Student: The target is the nucleotidyltransferase domain-containing protein from Thiohalorhabdus denitrificans.

Target sequence: MVRTIASSPGQPIPERVQEVALLAAAAVREELGPGARVVWFGSWPRGQARPRSDLDLGVERDPAISPGELAKARERLEDLPTLYSVDLVDLGEAGPTLREEVEREGMAL

Starting nanobody, numbered sequentially along the chain: QVQLVESGGGLVQVGGSLRLSCVVSGSISGNLLMGWYRQAPGKRREMVADITRSGLKLYAGSVKGRFTISRDNAKKTSYLQMNNVKPEDTGVYYCRLVSGGDYWGQGTQVTVSS

This is the structural model for those sequences.
Amino acid sequence: MVRTIASSPGQPIPERVQEVALLAAAAVREELGPGARVVWFGSWPRGQARPRSDLDLGVERDPAISPGELAKARERLEDLPTLYSVDLVDLGEAGPTLREEVEREGMAL
Amino acid sequence: QVQLVESGGGLVQVGGSLRLSCVVSGSISGNLLMGWYRQAPGKRREMVADITRSGLKLYAGSVKGRFTISRDNAKKTSYLQMNNVKPEDTGVYYCRLVSGGDYWGQGTQVTVSS
Repeated sequence: MVRTIASSPGQPIPERVQEVALLAAAAVREELGPGARVVWFGSWPRGQARPRSDLDLGVERDPAISPGELAKARERLEDLPTLYSVDLVDLGEAGPTLREEVEREGMAL
Repeated sequence: QVQLVESGGGLVQVGGSLRLSCVVSGSISGNLLMGWYRQAPGKRREMVADITRSGLKLYAGSVKGRFTISRDNAKKTSYLQMNNVKPEDTGVYYCRLVSGGDYWGQGTQVTVSS
């Protein structure tokens, strides 16, 4: 079950990183539309991140995201005012292992 | 209970300026993101600007350079300064807050006339 960042106050993730995640999700939706579902996964939500760890975001949308749209969303993320790297994965193209990780440990943005 | 109240909407001439305010009332925890969204008749609601508690900002391409978002954390208020407005800026402007929940105001109308 995917928890939400908005409903998870007091979590161990530093506030600055939470702010970057939220801003990144907004940037993704600016490019892909408000119907895009954005989920934060990987080391930060798992509590295993190092101070400079990348942020891993997954996105899914119906209709499916084209390669061109995904590339533009990634460019938008590179323009964010942050030194953190934000990786974006199309969950519609993801294998079952990644989908299970996102469902188990992910945070909806 | 948390309530968001927008103010400052109204009629503005093309090229003019308008300032919107959003005041948050009630108990909030983790006021991480405040934002402004807008919706024109027959269109989907779109992001205009977002600002984090620490001051990181994101703008829609259509408003960048013309609109400025800011916030006053002590007053639990966000502001949207709209300069050099265009007819396509017409719509209902909604305040958004991410703070222990995802909250929206009821909206304020902005109408740009020639």

Tutor: All structures and outcomes here are computed predictions, untested by experiment.

Student: Binder D50 grazes target L23 and A26, while binder L58 rests on both and on A27. What is the net effect of D50->E/L58->E?

Tutor: A large predicted loss in binding, with no reliable pose. A charge at 58 probably suits that nonpolar patch poorly, though either replacement could be responsible.

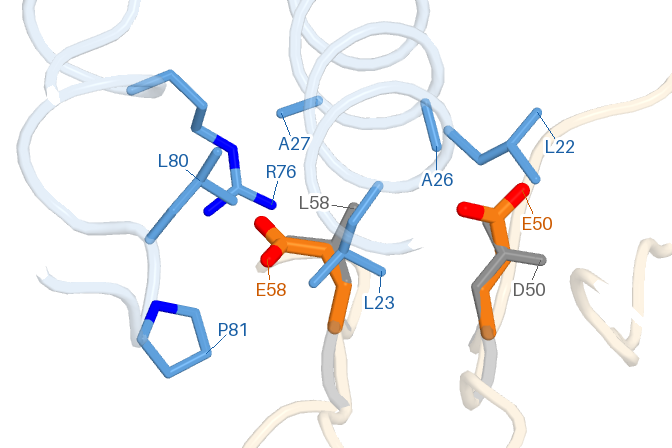
D50->E/L58->E overlaid on the earlier pose near target L23, A26 and A27, with old side chains gray, new ones orange and target residues blue. In every panel, a dashed line is a polar contact in that particular model; the text follows the consensus of the predictions, so the two can differ.

Student: Binder L33 lies against target L22, and binder G101 brushes target A6. Would L33->R/G101->L raise or lower binding?

Tutor: Lower it sharply, the prediction says. No dependable pose emerges. Arginine may be costly to bury against leucine, but its effect is not separated from that of G101->L.

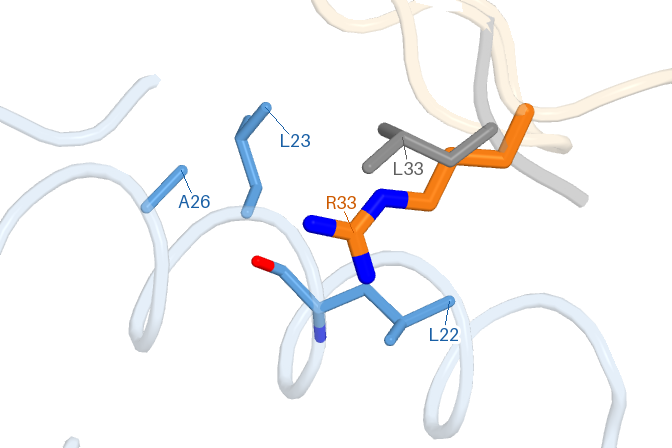
L33->R overlaid on the earlier pose near target L22, L23 and A26.

Student: In CDR2, binder L56 skims target R16, V20, L23 and P81. Is L56->T an improvement?

Tutor: No, predicted binding is neither better nor worse. Threonine settles against target L23 and P81, and binder T52 also reaches L23. The closer contacts bring no evident gain, so leucine stays.

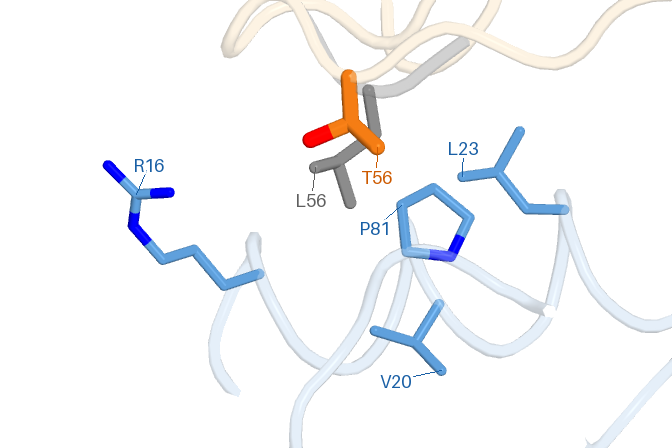
L56->T beside target R16, V20, L23 and P81.

Student: Binder K57 makes only glancing contact with target L23 and P81. Would you expect K57->T to help?

Tutor: Yes, it is expected to help, and this design becomes the running best. T57 remains peripheral, while binder T52 gains contact with target L23. The benefit may come indirectly, through the shape of CDR2.

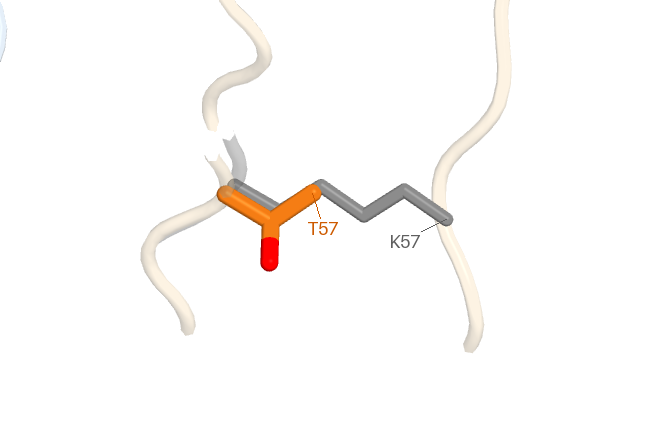
K57->T, with no target residue close enough to draw.

Student: Back at binder L56, on the fringe of target R16, V20, L23 and P81, will L56->Y engage the target more strongly?

Tutor: No, much less strongly in the prediction, which yields no convincing pose. The aromatic ring is perhaps too bulky for this spot.

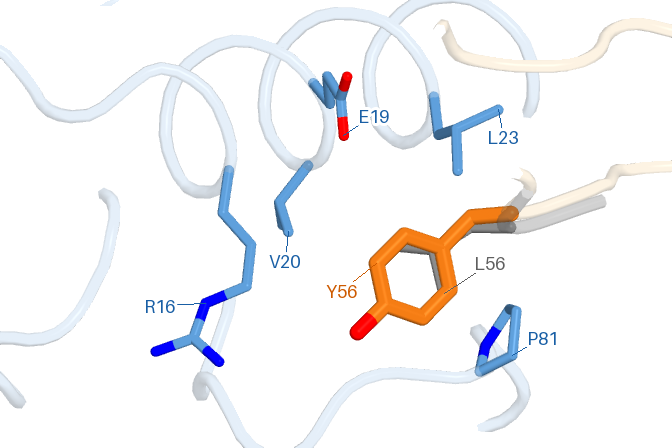
L56->Y near target R16, E19, V20, L23 and P81.

Student: Binder T57 just reaches target L23 and P81. What is the net effect of T57->L?

Tutor: No net effect is predicted, so threonine stays. Leucine makes the same faint contacts. Since two quite different side chains serve equally, the earlier gain may owe more to removing lysine than to adding threonine.

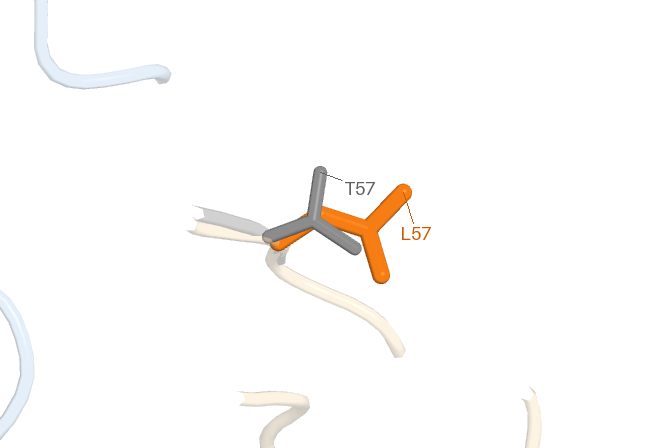
T57->L, with no target residue within drawing range.

Student: In CDR3, binder G100 shares a backbone-to-backbone hydrogen bond with target A6. Would G100->W raise or lower binding?

Tutor: Lower it, according to the prediction. Tryptophan lies against target I5 and A6, but the backbone bond is gone, as is a hydrogen bond from binder T52 to target E19. The added nonpolar contact apparently cannot repay those losses.

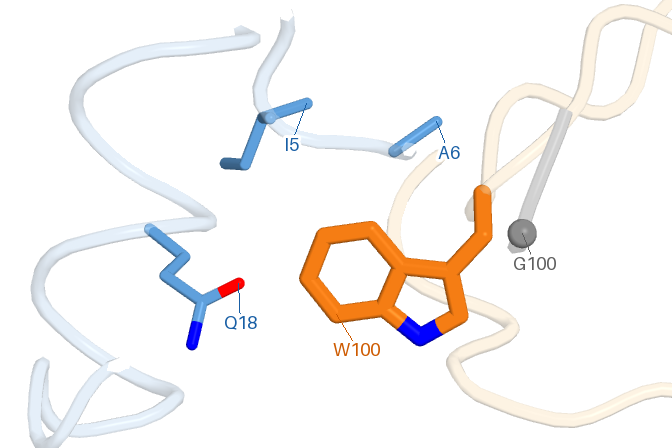
G100->W beside target I5, A6 and Q18.

Student: Binder S54 hydrogen-bonds to target E19 through both backbone and side chain, and binder T57 grazes target L23 and P81. Is S54->G/T57->S an improvement?

Tutor: No, a predicted regression. G54 keeps only the backbone bond, while S57 makes the same light contacts as before. Losing the hydroxyl at 54 is the likelier cause, although the paired replacements leave that open.

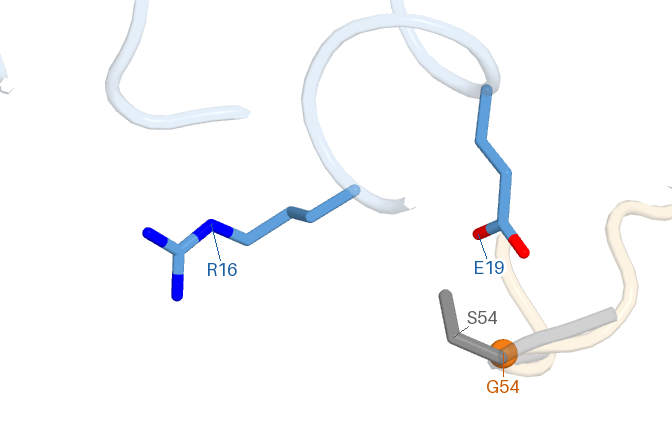
S54->G beside target R16 and E19.

Student: Binder L33 leans on target L22, while binder D102 has no lasting contact. Would you expect L33->M/D102->E to help?

Tutor: Yes, predicted binding improves, and both replacements join the running best. M33 spans target L22 and L23, whereas E102 still has no steady partner. Flexible, nonpolar methionine plausibly fits the leucine pair better, but neither replacement is assessed alone.

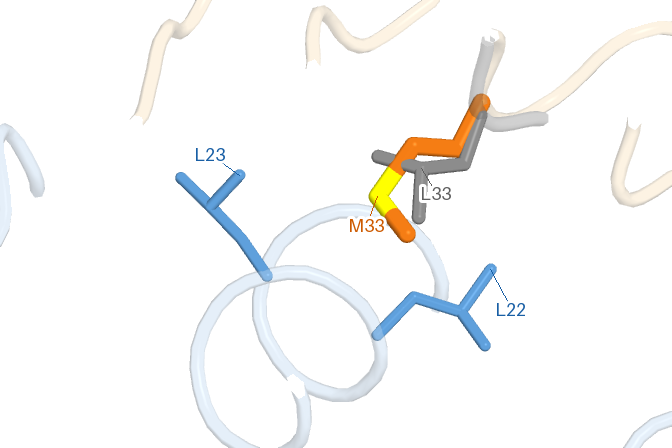
L33->M beside target L22 and L23.

Student: Binder L32 nestles against target E15, Q18 and L22, and binder L56 now rests on target P81. Will L32->M/L56->Q engage the target more strongly?

Tutor: No, far less strongly, as modelled. Without a trustworthy pose, contacts cannot show whether the trouble is the altered shape at 32, the polar amide at 56, or both.

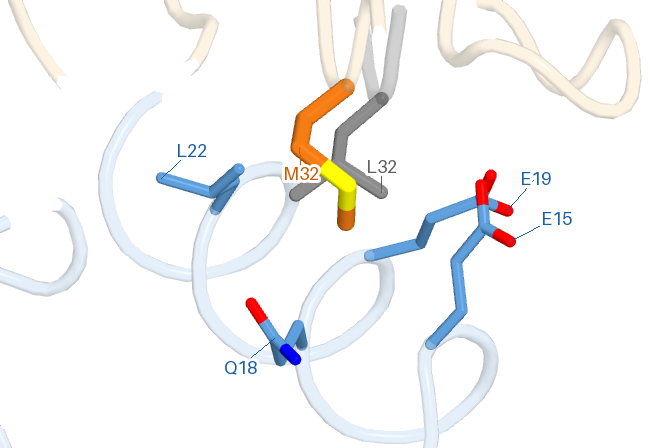
L32->M near target E15, Q18, E19 and L22.

Student: Binder L58 covers target L23, A26 and A27. What is the net effect of L58->Y?

Tutor: A net loss in predicted binding. Tyrosine touches target A26, A27, E30 and L80 and hydrogen-bonds to E30, but gives up L23. Binder Y59 also loses its backbone hydrogen bond to target R76. The larger ring seems to disturb more than it adds.

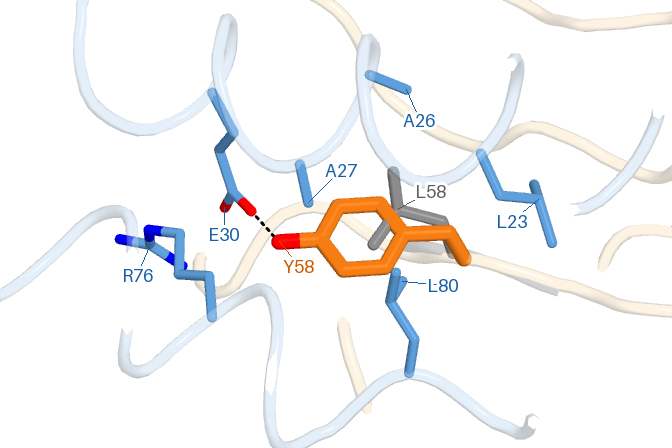
L58->Y among target L23, A26, A27, E30, R76 and L80.

Student: In CDR1, binder N31 has no steady contact with the target. Would N31->M raise or lower binding?

Tutor: It is predicted to raise it, so M31 enters the running best. Methionine makes no steady contact either, so the contacts do not explain this gain.

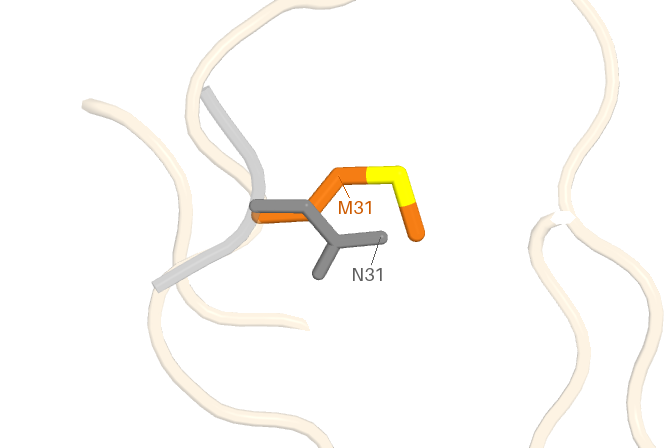
N31->M, with no target residue near enough to show.

Student: Binder L32 sits against target E15, Q18 and L22, and binder S54 hydrogen-bonds to target E19. Is L32->D/S54->A an improvement?

Tutor: No, a severe predicted regression. D32 merely brushes target A6 and L22, and A54 retains only the backbone bond. Binder R53 loses its backbone bond to target E19, and binder V98 leaves target L22. A carboxylate near an acidic stretch and the missing hydroxyl could both contribute.

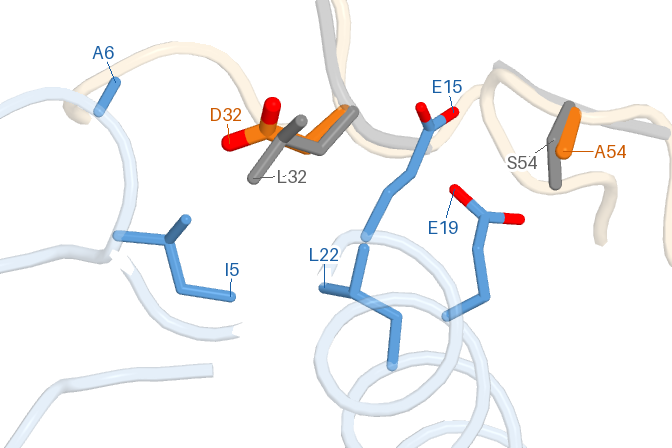
L32->D/S54->A near target A6, E15, E19 and L22, with the old binder overlaid on the new pose.

Student: Binder T52 hydrogen-bonds to target E19 and fits against E19 and L23. Would you expect T52->L to help?

Tutor: No, it is expected to hinder engagement badly, leaving no reliable pose. Leucine has no hydroxyl to offer target E19 and is probably too large here.

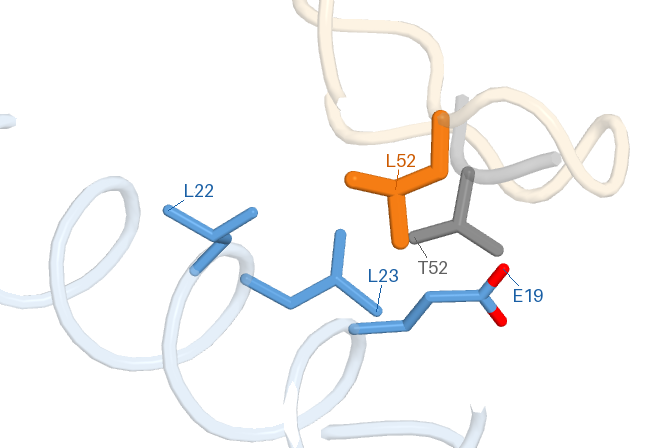
T52->L near target E19, L22 and L23.

Student: In the running best, binder L56 lightly touches target R16, V20, L23 and P81. Will L56->I engage the target more strongly?

Tutor: No, less strongly, by prediction. Isoleucine presses on target L23 and P81, but binder T52 loses its hydrogen bond to target E19. Threonine also branches near the backbone and is tolerated, so perhaps that branching combined with extra bulk nudges the loop.

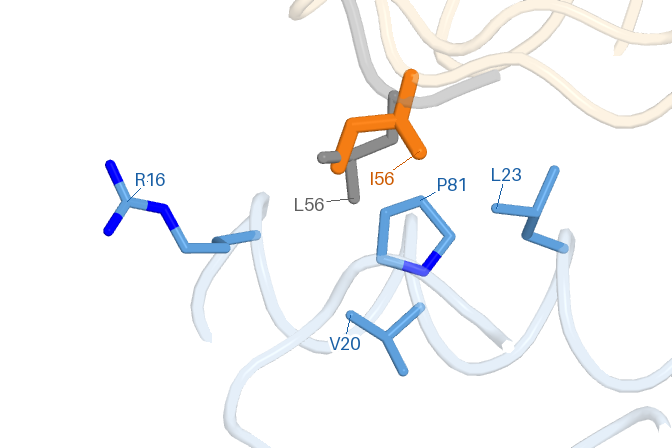
L56->I beside target R16, V20, L23 and P81.

Student: Returning to binder T52, bonded to target E19 and lying against L23, what is the net effect of T52->E?

Tutor: A large loss in computed binding, with no credible pose. Glutamate would likely repel target E19. Like leucine, it is also larger than threonine and lacks the hydroxyl, which may explain both results.

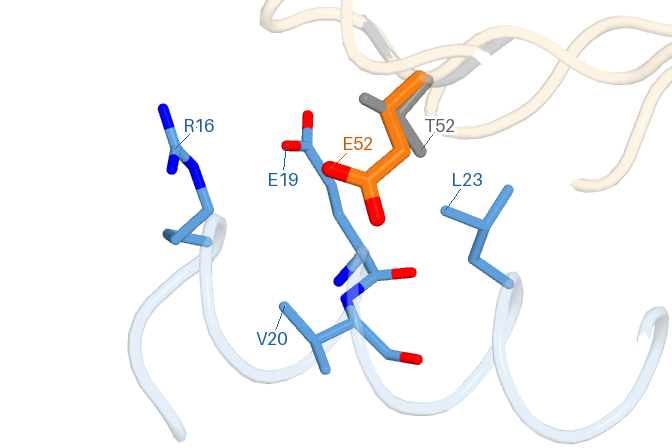
T52->E overlaid on the earlier pose near target R16, E19, V20 and L23.

Student: Binder L58 still rests on target L23, A26 and A27. Would L58->M raise or lower binding?

Tutor: Lower it, the prediction suggests. Methionine touches the same residues, so the contacts give no explanation. Leucine's branched, less flexible shape may simply fit better.

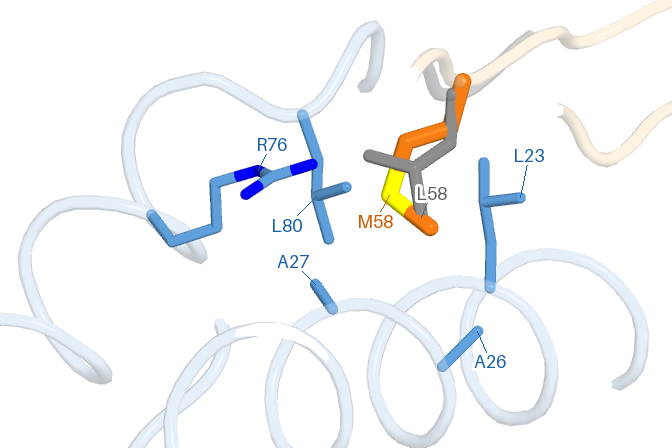
L58->M among target L23, A26, A27, R76 and L80.

Student: Binder D50 hardly reaches target L23 and A26. Is D50->F an improvement?

Tutor: No, a regression in predicted binding. Phenylalanine gains firmer contact with target A26, which does not account for the loss. A larger side chain may crowd its neighbours in the binder.

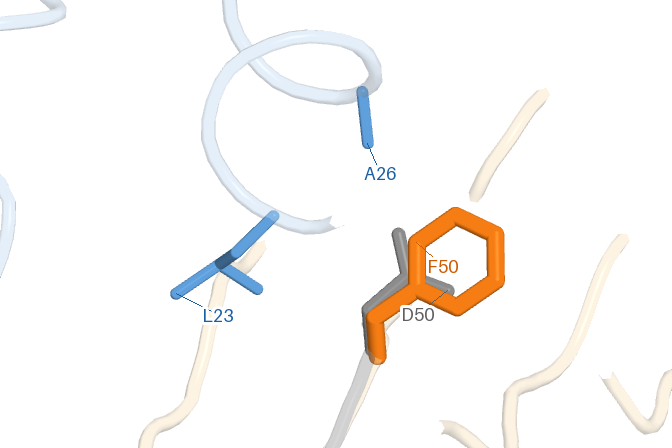
D50->F beside target L23 and A26.

Student: Which design comes out best overall?

Tutor: The one carrying N31->M/L33->M/K57->T/D102->E. It is predicted to bind far better than the start, with a confidently modelled interface.

Final sequence: QVQLVESGGGLVQVGGSLRLSCVVSGSISGMLMMGWYRQAPGKRREMVADITRSGLTLYAGSVKGRFTISRDNAKKTSYLQMNNVKPEDTGVYYCRLVSGGEYWGQGTQVTVSS

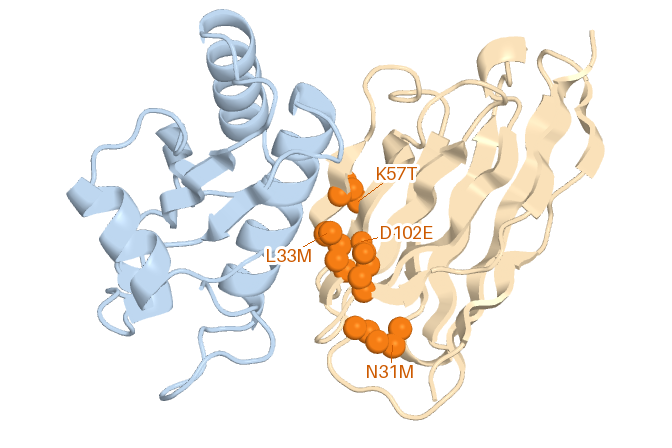
The whole final complex, with the target pale blue, the binder pale orange and the side chains that differ from the start as orange spheres.

Student: What does this target want from a binder?

Tutor: The predictions favor matching the acidic and nonpolar parts of its helical surface. On the acidic part, binder R53 forms a salt bridge with target E15. Target E19 accepts hydrogen bonds from binder T52 and S54 and from the backbone at 53 and 54. That suggests a positive charge at 53, flanked by small side chains bearing hydroxyls.

On the nonpolar part, binder L32, M33 and V98 gather around target L22, while binder L58 covers target L23, A26 and A27. These positions appear to want medium-sized hydrophobic side chains, with leucine preferred over methionine or tyrosine at 58. Binder M47 against target E30 and the backbone bond from binder Y59 to target R76 complete the interface. Away from the main contacts, the predictions favor methionine at binder position 31 and threonine or leucine at 57.

They argue against new charges at binder positions 32, 33 and 58, though that evidence comes from paired replacements. They also disfavor enlarging T52, putting isoleucine at 56, and placing aromatic rings at 50, 56 or 100. Extra contact is a poor trade in these predictions when it costs an existing hydrogen bond to target E19 or R76.